Student: The target is an AMP-binding enzyme C-terminal domain-containing protein from Candidatus Hydrogenedentes.

Target sequence: MSLMNELGEHLINHPQVAEVCVLPAGTGNPDDLVAFVVPGTGAKLTKEKLLKHAREVLAKSGGTLDALFLEEIPRTHMGSVDRPALMDLYAAARKQVA

Starting antibody Fv, numbered sequentially along each chain: VH: EVQLVESGGGLVQPGGSLRLSCAASGFTFNSRRMHWVRQAPGKGLEWVAYIKLKEGIFYYADSVKGRFTISADTSKNTAYLQMNSLRAEDTAVYYCARGLMLYPPSFFLIYYWGQGTLVTVSS VL: DIQMTQSPSSLSASVGDRVTITCRASQSIDDGLAWYQQKPGKAPKLLIYSADILRSGVPSRFSGSRSGTDFTLTISSLQPEDFATYYCQQYKQIPLTFGQGTKVEIK

A model of the two together, with the target as the first chain:
């Protein structure tokens, strides 16, 4: 099971996570990942708490995880995750921090 | 691969009314941040209206204020543009469009476009 | 309201040419600028947002840049599918406003 899939399954088990999609961060390293997270209604989940939850899986691999919180995961007309749109959201978020 | 489908365009006389619909096709409801943009034949693009349904926020171009109303029905995954007191200058292809939420929170980026529906206002 | 002044209104170019289109905002919009491509009878397609970020899936021959309130779309080596009308659009504030468009035609 890839680190990406293992993290996705692990993160969705957090009680304050409603949806999650984990993708490569686009750095060229397949173990550099980004989690797109929709918190549950009324959740007070922070990036720091999410990353603490992820460390159980990351500690075994040496990989990295960034996170971006969203109101919704964008989807195609077929209902699957719109991964290009997620990567656009991530690119925009990184530019704002720079 | 079209995520938004407009309908309800047609021929109408000046002073008449039409209601345009924009159905989201095959994905989770997303009428939270919707736009209408129009394009008169042979002309450029003009933003018409915006809705952020959850916050009850509505914006309109000055050219349509008081005549057009944007709305949404979450149960049908559909946004609407009610157009009243139509004029010849309202003749255009009307696109519905959806944004992505970007930072900072005032981002109005349009990411997904429908295919458009033609409204012709003529005697 | 923020006026977007786009130039040129049209240009003729050959396949392989480098094409540059400019857009000027009447006041600061920071990086709140998008570029769209539109082919006849089709909806606009987002190419570039935040002035210089290429939408996922758009060919790398497209690029954007900003200098103050001046914005540039560049196509490094024009392809047959790039003959279209291009629009800039500010999304910093309501009302959203578009440039008047630039038609890129085959020479």
């Amino acid at each position: 099971m890839s680190l990406m899939n293992e993290l996705g399954e692990h993160l969705i088990n957090h009680p304050q996570v409603a949806e999650v999609c984990v993708l490569p961060a686009g750095t060229g390293n397949p173990d550099d990942l980004v989690a797109f997270v929709v918190p549950g209604t009324g959740a007070k989940l922070t990036k720091e708490k999410l990353l603490k939850h992820a460390r159980e899986v990351l500690a075994k691999s040496g990989g990295t995880l960034d996170a971006l919180f969203l109101e919704e995961i964008p989807r195609t007309h077929m209902g699957s995750v719109d991964r290009p749109a997620l990567m656009d959201l991530y690119a925009a978020a990184r530019k704002q921090v720079a | 691969e079209v995520q938004l489908v407009e309908s309800g365009g047609g021929l109408v006389q000046p002073g008449g009314s039409l209601r345009l619909s924009c159905a989201a096709s095959g994905f989770t409801f997303n009428s939270r941040r919707m736009h209408w943009v129009r394009q008169a034949p042979g002309k450029g693009l003009e933003w018409v209206a915006y809705i952020k349904l959850k916050e009850g926020i509505f914006y309109y171009a000055d050219s349509v204020k008081g005549r057009f109303t944007i709305s949404a029905d979450t149960s049908k995954n559909t946004a609407y543009l009610q157009m009243n007191s139509l004029r010849a200058e309202d003749t255009a292809v009307y696109y519905c469009a959806r944004g992505l939420m970007l930072y900072p929170p005032s981002f109005f980026l349009i990411y997904y476009w429908g295919q458009g529906t033609l409204v012709t206002v003529s005697s | 309201d923020i006026q977007m002044t786009q130039s040129p209104s049209s240009l003729s170019a050959s396949v392989g040419d480098r094409v540059t289109i400019t857009c000027r905002a009447s006041q600061s919009i920071d990086d709140g600028l998008a570029w769209y491509q539109q082919k006849p009878g089709k909806a606009p397609k987002l190419l570039i947002y935040s002035a210089d970020i290429l939408r996922s899936g758009v060919p790398s021959r497209f690029s954007g840049s900003r200098s103050g309130t001046d914005f540039t779309l560049t196509i490094s080596s024009l392809q047959p599918e790039d003959f279209a009308t291009y629009y800039c659009q500010q999304y910093k504030q309501i009302p959203l406003t578009f440039g008047q468009g630039t038609k890129v035609e085959i020479k």

Tutor: All structures and changes in binding here are predictions, not measurements.

Student: What happens with VL Tyr49 to Arg and VL Ser56 to Gly?

Tutor: That mutant is inferior to the starting design by the score. Framework Tyr49 and CDR-L2 Ser56 both hydrogen-bond to the target's helical Asp88, and Ser56 also holds target Pro84. Losing those side chains may loosen the grip on the helix, but the mutant's pose is too uncertain to tell. The starting design remains the current lead.

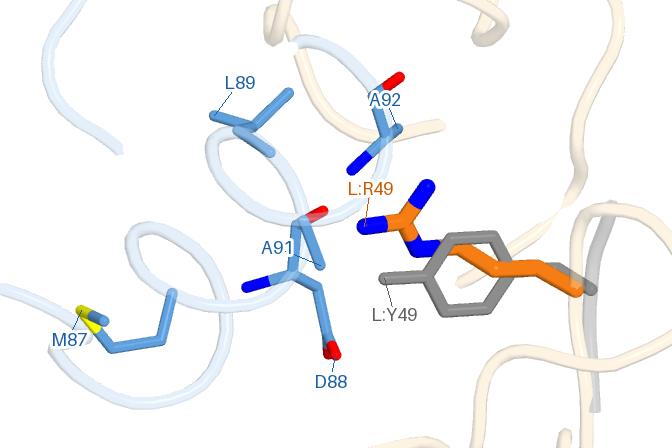
VL Tyr49 to Arg, overlaid on the earlier pose near target Asp88 and Ala92, with old side chain gray, new orange and target blue. The close-ups each come from a single predicted structure, whose polar contacts are dashed; the text counts only contacts that most of the models share.

Student: And VH Leu102 to Thr with VL Ser50 to Arg?

Tutor: This is predicted to boost binding greatly, and both edits enter the current lead. In CDR-H3, the smaller Thr102 only grazes target Ala92, where leucine packed. In CDR-L2, Arg50 keeps serine's backbone hydrogen bond to target Lys95, packs against Ala92 and Lys95, and hydrogen-bonds to the Ala92 backbone. Its reach may outweigh the nearby like charge, though either edit could be responsible.

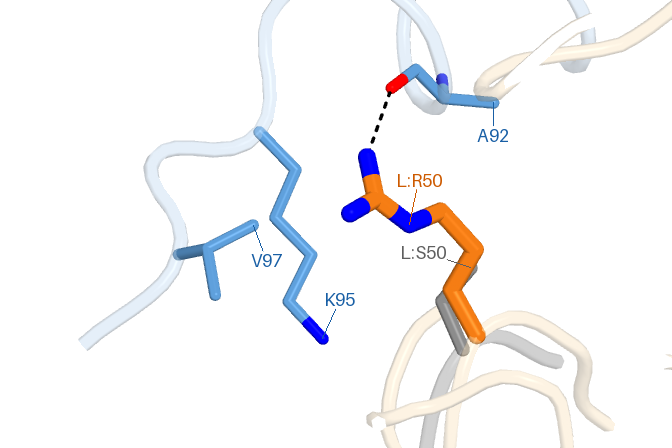
VL Ser50 to Arg beside target Ala92 and Lys95.

Student: What about VH Met101 to Gly, with VL Arg50 back to Ser?

Tutor: By the score, it is far inferior to the current lead. Glycine gives up the packing of CDR-H3 Met101 on target Leu70 and Glu71, while Ser50 retains only its backbone bond to target Lys95. Both sites lose contact, and either could be costly.

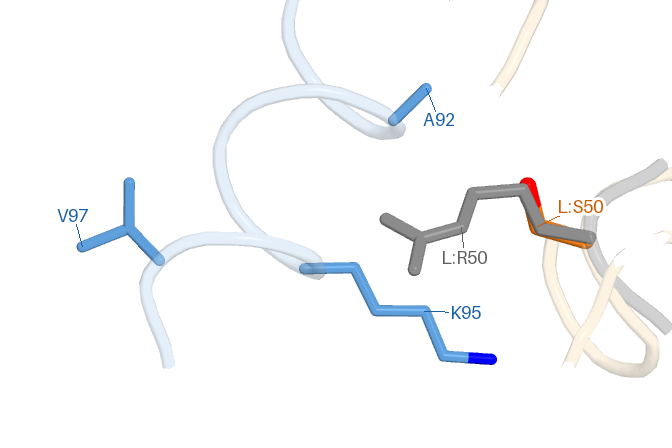
VL Arg50 to Ser near target Ala92 and Lys95.

Student: How do VL Ile53 to Phe and VL Arg55 to Asn fare?

Tutor: They are predicted to diminish binding sharply. In the current lead's CDR-L2, Ile53 rests on target Ala91 and Lys95, while Arg55 just brushes target Asp88. An aromatic ring might be too bulky against the helix, but no reliable pose emerges to support that.

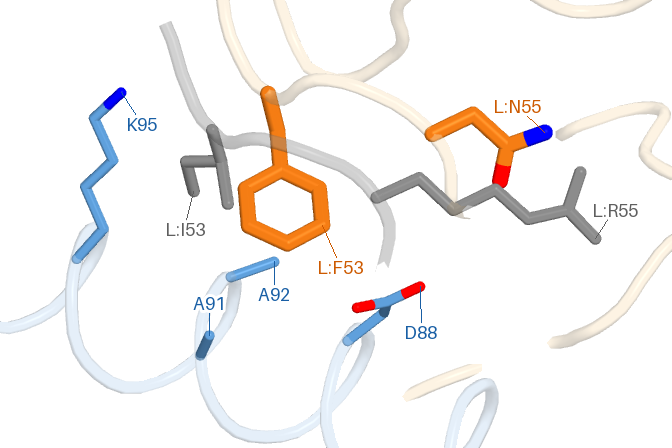
VL Ile53 to Phe and Arg55 to Asn, with target Asp88, Ala91 and Lys95.

Student: Suppose we take VL Asp52 to Glu and VL Ile53 to Arg?

Tutor: The result is far inferior by the score. Asp52 forms a salt bridge with target Lys95, and glutamate preserves the charge at greater length. Arg53 would put a positive charge where a hydrophobic side chain met that lysine. Repulsion is plausible, but the pose is again uncertain.

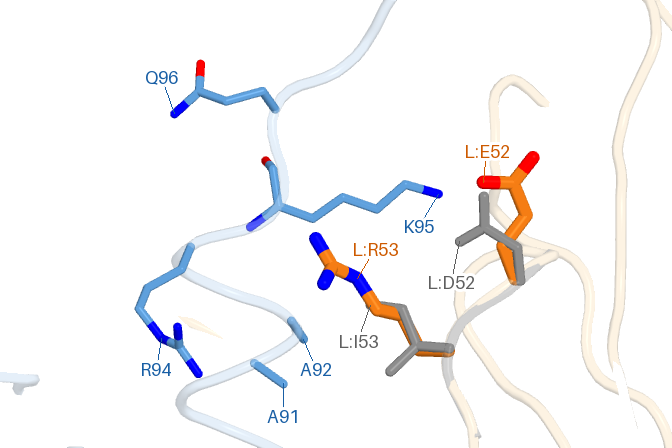
VL Asp52 to Glu and Ile53 to Arg, overlaid on the earlier pose near target Ala91 and Lys95.

Student: What of VH Met101 to Gly paired with VL Arg55 to Lys?

Tutor: A large drop in binding is predicted. Gly101 loses the packing on target Leu70 and Glu71, and VH Arg32 loses its salt bridge to Glu71. Lys55, like arginine, hardly meets target Asp88. Both Gly101 mutants fare badly, suggesting that methionine's flexible, nonpolar chain matters, though neither isolates it.

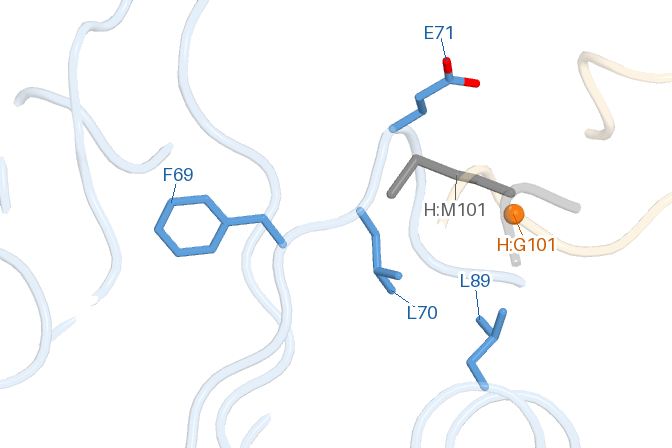
VH Met101 to Gly near target Leu70 and Glu71.

Student: And VL Tyr49 to Asn together with VL Ile53 to Leu?

Tutor: This mutant is superior by the score and becomes the current lead. Leu53 stays hydrophobic, packing on target Ala92 and Lys95 where isoleucine met Ala91 and Lys95. Asn49 gives up tyrosine's packing and hydrogen bonds to target Asp88, and the VH Arg32 bridge to target Glu71 goes too. The contacts do not explain the gain, but the tyrosine appears dispensable.

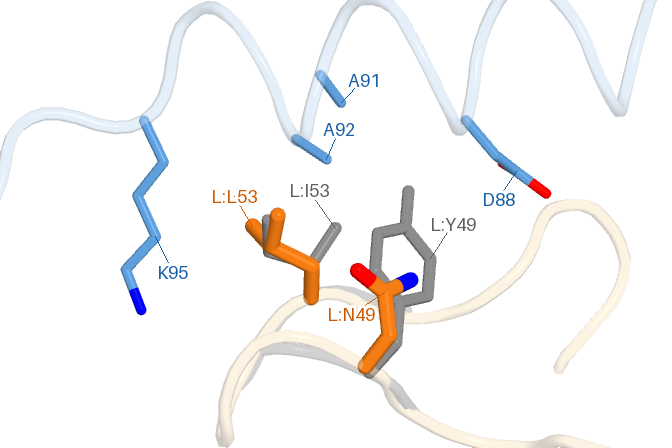
VL Tyr49 to Asn and Ile53 to Leu, with target Asp88, Ala92 and Lys95.

Student: What does VH Gly99 to Asp do alongside VL Arg55 to Lys?

Tutor: The pair is predicted to diminish binding. Gly99 in CDR-H3 lies near target Glu72, where another acid could be unwelcome. Asp99 makes no lasting contact, VH Met101 leaves target Leu70 and VH Tyr103 leaves target Ala93, hinting at a disturbed loop. Lys55 remains marginal to target Asp88.

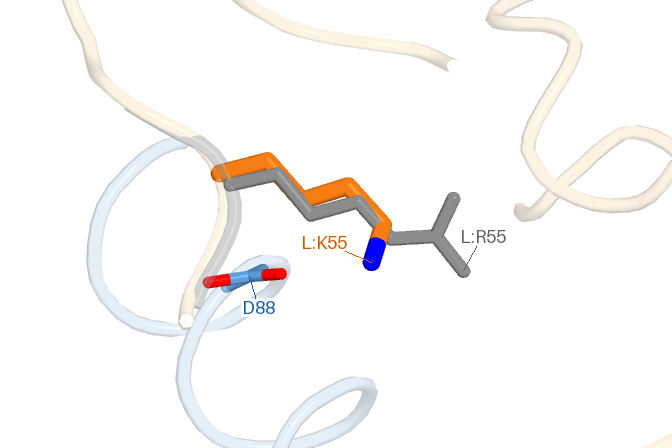
VL Arg55 to Lys beside target Asp88.

Student: How about VH Gly26 to Arg and VL Asn49 to Leu?

Tutor: These are predicted to boost binding, and the current lead takes both. Gly26 in CDR-H1 skimmed the target's His77 loop, and Arg26 has no stable contact. However, VH Ser25 gains a hydrogen bond to the His77 backbone, and VH Phe27 packs on target Arg75 and Met78. Leu49 only brushes target Asp88 and Ala92. The benefit may be indirect, through a repositioned CDR-H1.

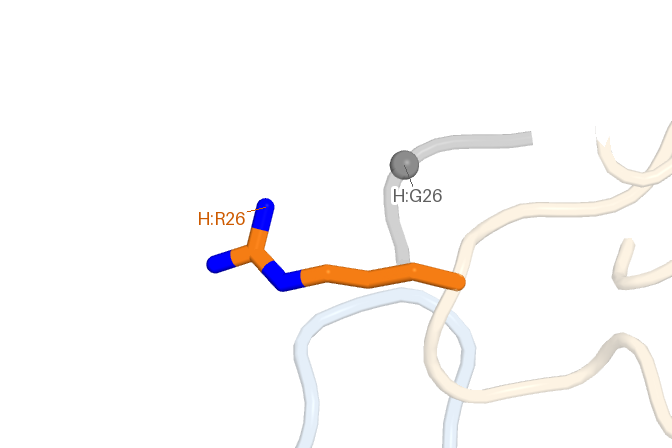
VH Gly26 to Arg, with the old binder overlaid on the new pose and no target residue close enough to draw.

Student: What is the prediction for VH Tyr103 to Leu with VL Arg55 to Lys?

Tutor: Far inferior by the score. In the current lead, CDR-H3 Tyr103 packs on target Leu68 and Ala93 and hydrogen-bonds to the backbone of target Phe69, spanning strand and helix. Leucine, shorter and without a hydroxyl, keeps only Ala93. VH Lys52 also loses its bridge to target Glu71. Lys55 changes little in contact, so I suspect the missing tyrosine.

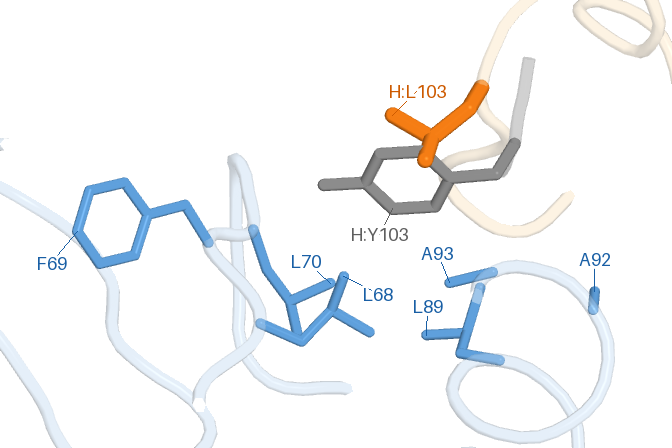
VH Tyr103 to Leu among target Leu68, Phe69 and Ala93.

Student: And VH Arg33 to Asn plus VH Lys52 to Pro?

Tutor: Together they are predicted to diminish binding. Arg33 in CDR-H1 and Lys52 in CDR-H2 each form a salt bridge with target Glu71, which neither neutral replacement can do. VH Met101 loses its packing too. That acid seems to favor positive partners, although proline might also distort its loop.

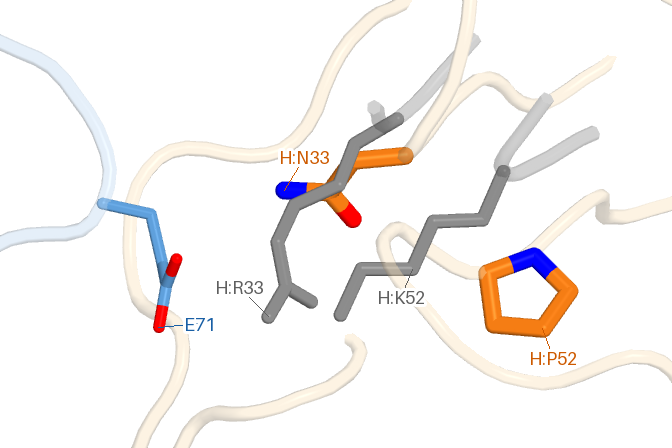
VH Arg33 to Asn and Lys52 to Pro around target Glu71.

Student: What comes of VH Asn30 to Arg and VH Gly99 to Leu?

Tutor: The mutant is inferior by the score. Both original residues lightly touch target Glu72. Arg30 in CDR-H1 gains a salt bridge to target Glu19 but approaches the positive target Arg75, and Leu99 finds no steady partner. The VH Lys52 bridge to target Glu71 and VH Met101 packing on target Leu70 disappear, perhaps cancelling any benefit.

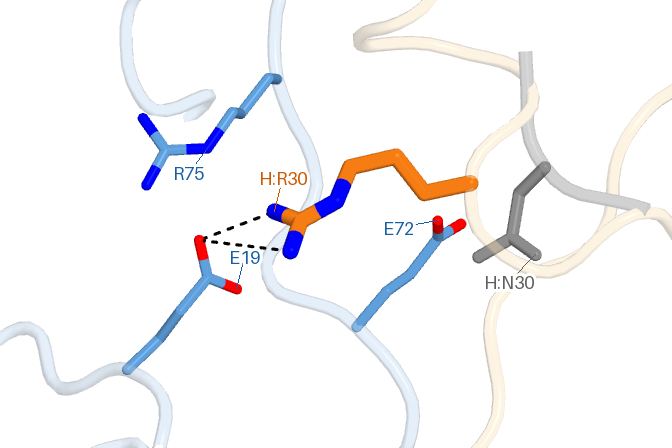
VH Asn30 to Arg with target Glu19, Glu72 and Arg75.

Student: What about VH Arg32 to Thr with VH Arg98 to Gln?

Tutor: They are predicted to diminish binding. Arg32 in CDR-H1 now only grazes target Glu71, and threonine loses even that. Arg98 in CDR-H3 forms a salt bridge with target Glu72, which neutral glutamine scarcely touches. Removing positive charge beside these acids is the likely cost.

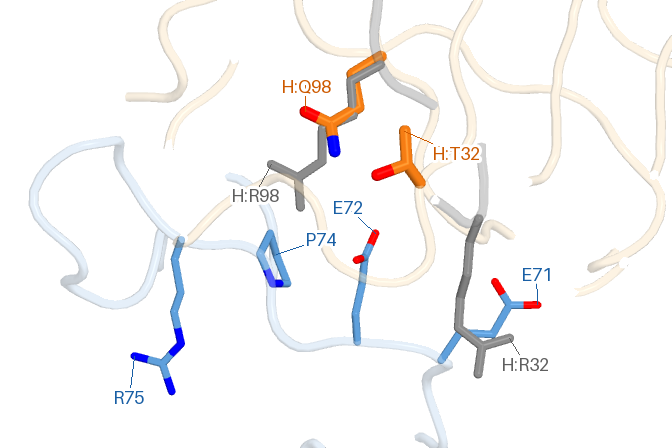
VH Arg32 to Thr and Arg98 to Gln near target Glu71 and Glu72.

Student: And VH Asn30 to Leu with VH Arg98 to Thr?

Tutor: By the score this is much inferior. Leu30 gains packing and a backbone hydrogen bond with target Glu72, but Thr98 loses the salt bridge to it, and VH Met101 comes away from target Leu70 and Glu71. Both mutants lacking Arg98 decline, consistent with a useful charge there.

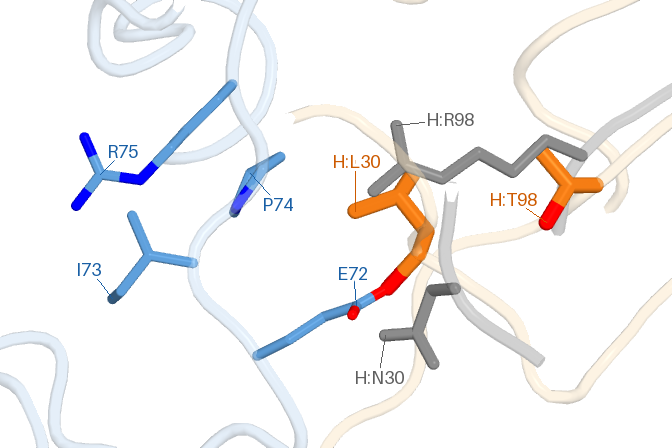
VH Asn30 to Leu and Arg98 to Thr beside target Glu72 and Arg75.

Student: How does VL Arg50 to Gly with VL Asp52 to Arg turn out?

Tutor: It is about level by the score, so the current lead stays. Gly50 loses arginine's contacts with target Ala92 and Lys95, and the salt bridges from VL Asp52 and VL Asp31 to Lys95 vanish. VL Leu49 gains packing on target Asp88. The contacts do not account for the tie, which cautions against crediting Arg50 alone for the earlier gain.

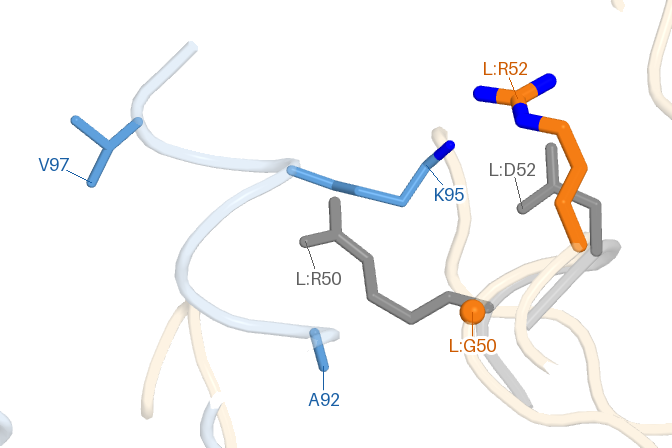
VL Arg50 to Gly and Asp52 to Arg near target Ala92 and Lys95.

Student: What happens with VH Leu100 to Phe and VH Tyr103 to Asp?

Tutor: A fall in binding is predicted. In CDR-H3, Phe100 keeps leucine's packing on target Pro74 and Leu89 and adds Glu72. Asp103 loses all of tyrosine's contacts, probably because a short acid suits the nonpolar surface of target Leu68 and Ala93 poorly. Any benefit from phenylalanine cannot be separated out.

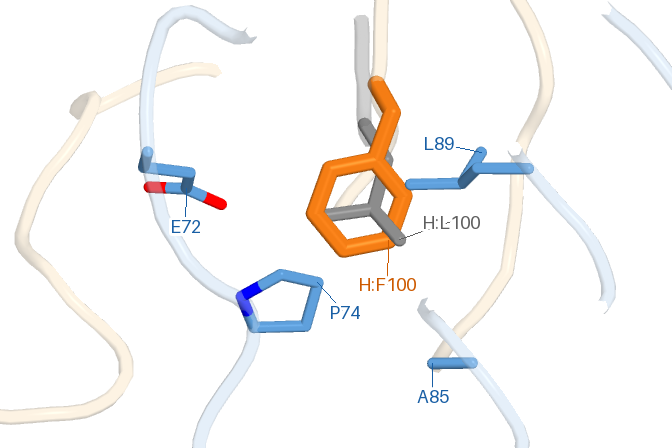
VH Leu100 to Phe against target Glu72, Pro74 and Leu89.

Student: And VH Arg32 to Tyr with VH Tyr103 to Met?

Tutor: That mutant is far inferior by the score. Tyr32 loses arginine's faint contact with target Glu71. Met103 holds target Ala93 but misses Leu68 and the Phe69 backbone, as leucine did. Hydrophobicity alone seems insufficient here.

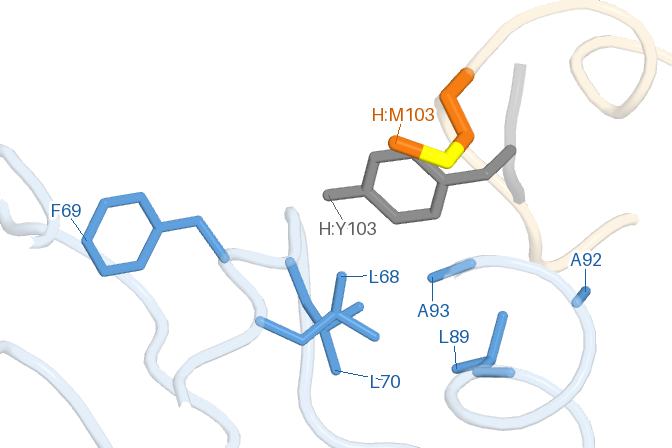
VH Tyr103 to Met among target Leu68, Phe69 and Ala93.

Student: Which design is best overall?

Tutor: The current lead, which is far superior to the start by the score and has a confidently predicted interface. It carries VH Gly26 to Arg, VH Leu102 to Thr, VL Tyr49 to Leu, VL Ser50 to Arg and VL Ile53 to Leu.

Its sequence is: VH: EVQLVESGGGLVQPGGSLRLSCAASRFTFNSRRMHWVRQAPGKGLEWVAYIKLKEGIFYYADSVKGRFTISADTSKNTAYLQMNSLRAEDTAVYYCARGLMTYPPSFFLIYYWGQGTLVTVSS VL: DIQMTQSPSSLSASVGDRVTITCRASQSIDDGLAWYQQKPGKAPKLLILRADLLRSGVPSRFSGSRSGTDFTLTISSLQPEDFATYYCQQYKQIPLTFGQGTKVEIK

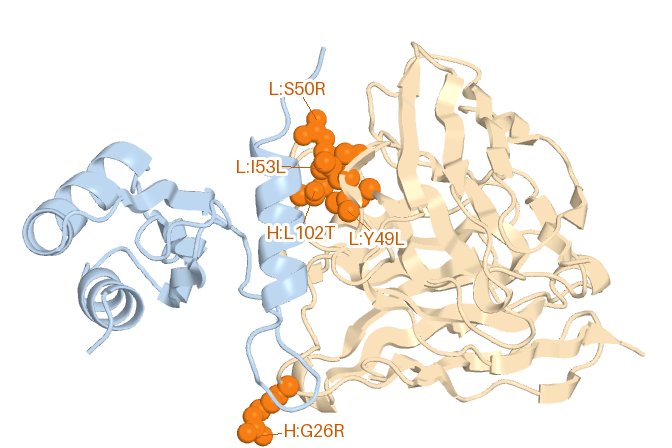
The final complex, with target pale blue, binder pale orange and side chains that differ from the start as orange spheres.

Student: What does this target want from a binder?

Tutor: The predictions favor positive side chains at VH 33, 52 and 98, facing target Glu71 and Glu72. They favor nonpolar packing from VH Leu100 on target Pro74 and Leu89 and from VH Met101 on target Leu70, with VH Tyr103 supplying both ring and hydroxyl at the target's strand.

VH Ser25 and Phe27 hold the target's His77 loop, VH Tyr112 bonds to target Asp82, and VH Tyr111 and VL Ser56 bond to target Asp88. An aliphatic residue suits VL 53, against target Ala92 and Lys95, while the salt bridges to that lysine appear less critical.

The predictions argue against neutralizing those VH charges, stripping Met101's side chain, replacing VH Gly99 or Tyr103, and putting phenylalanine or arginine at VL 53. Since the edits all come in pairs, each preference remains an inference.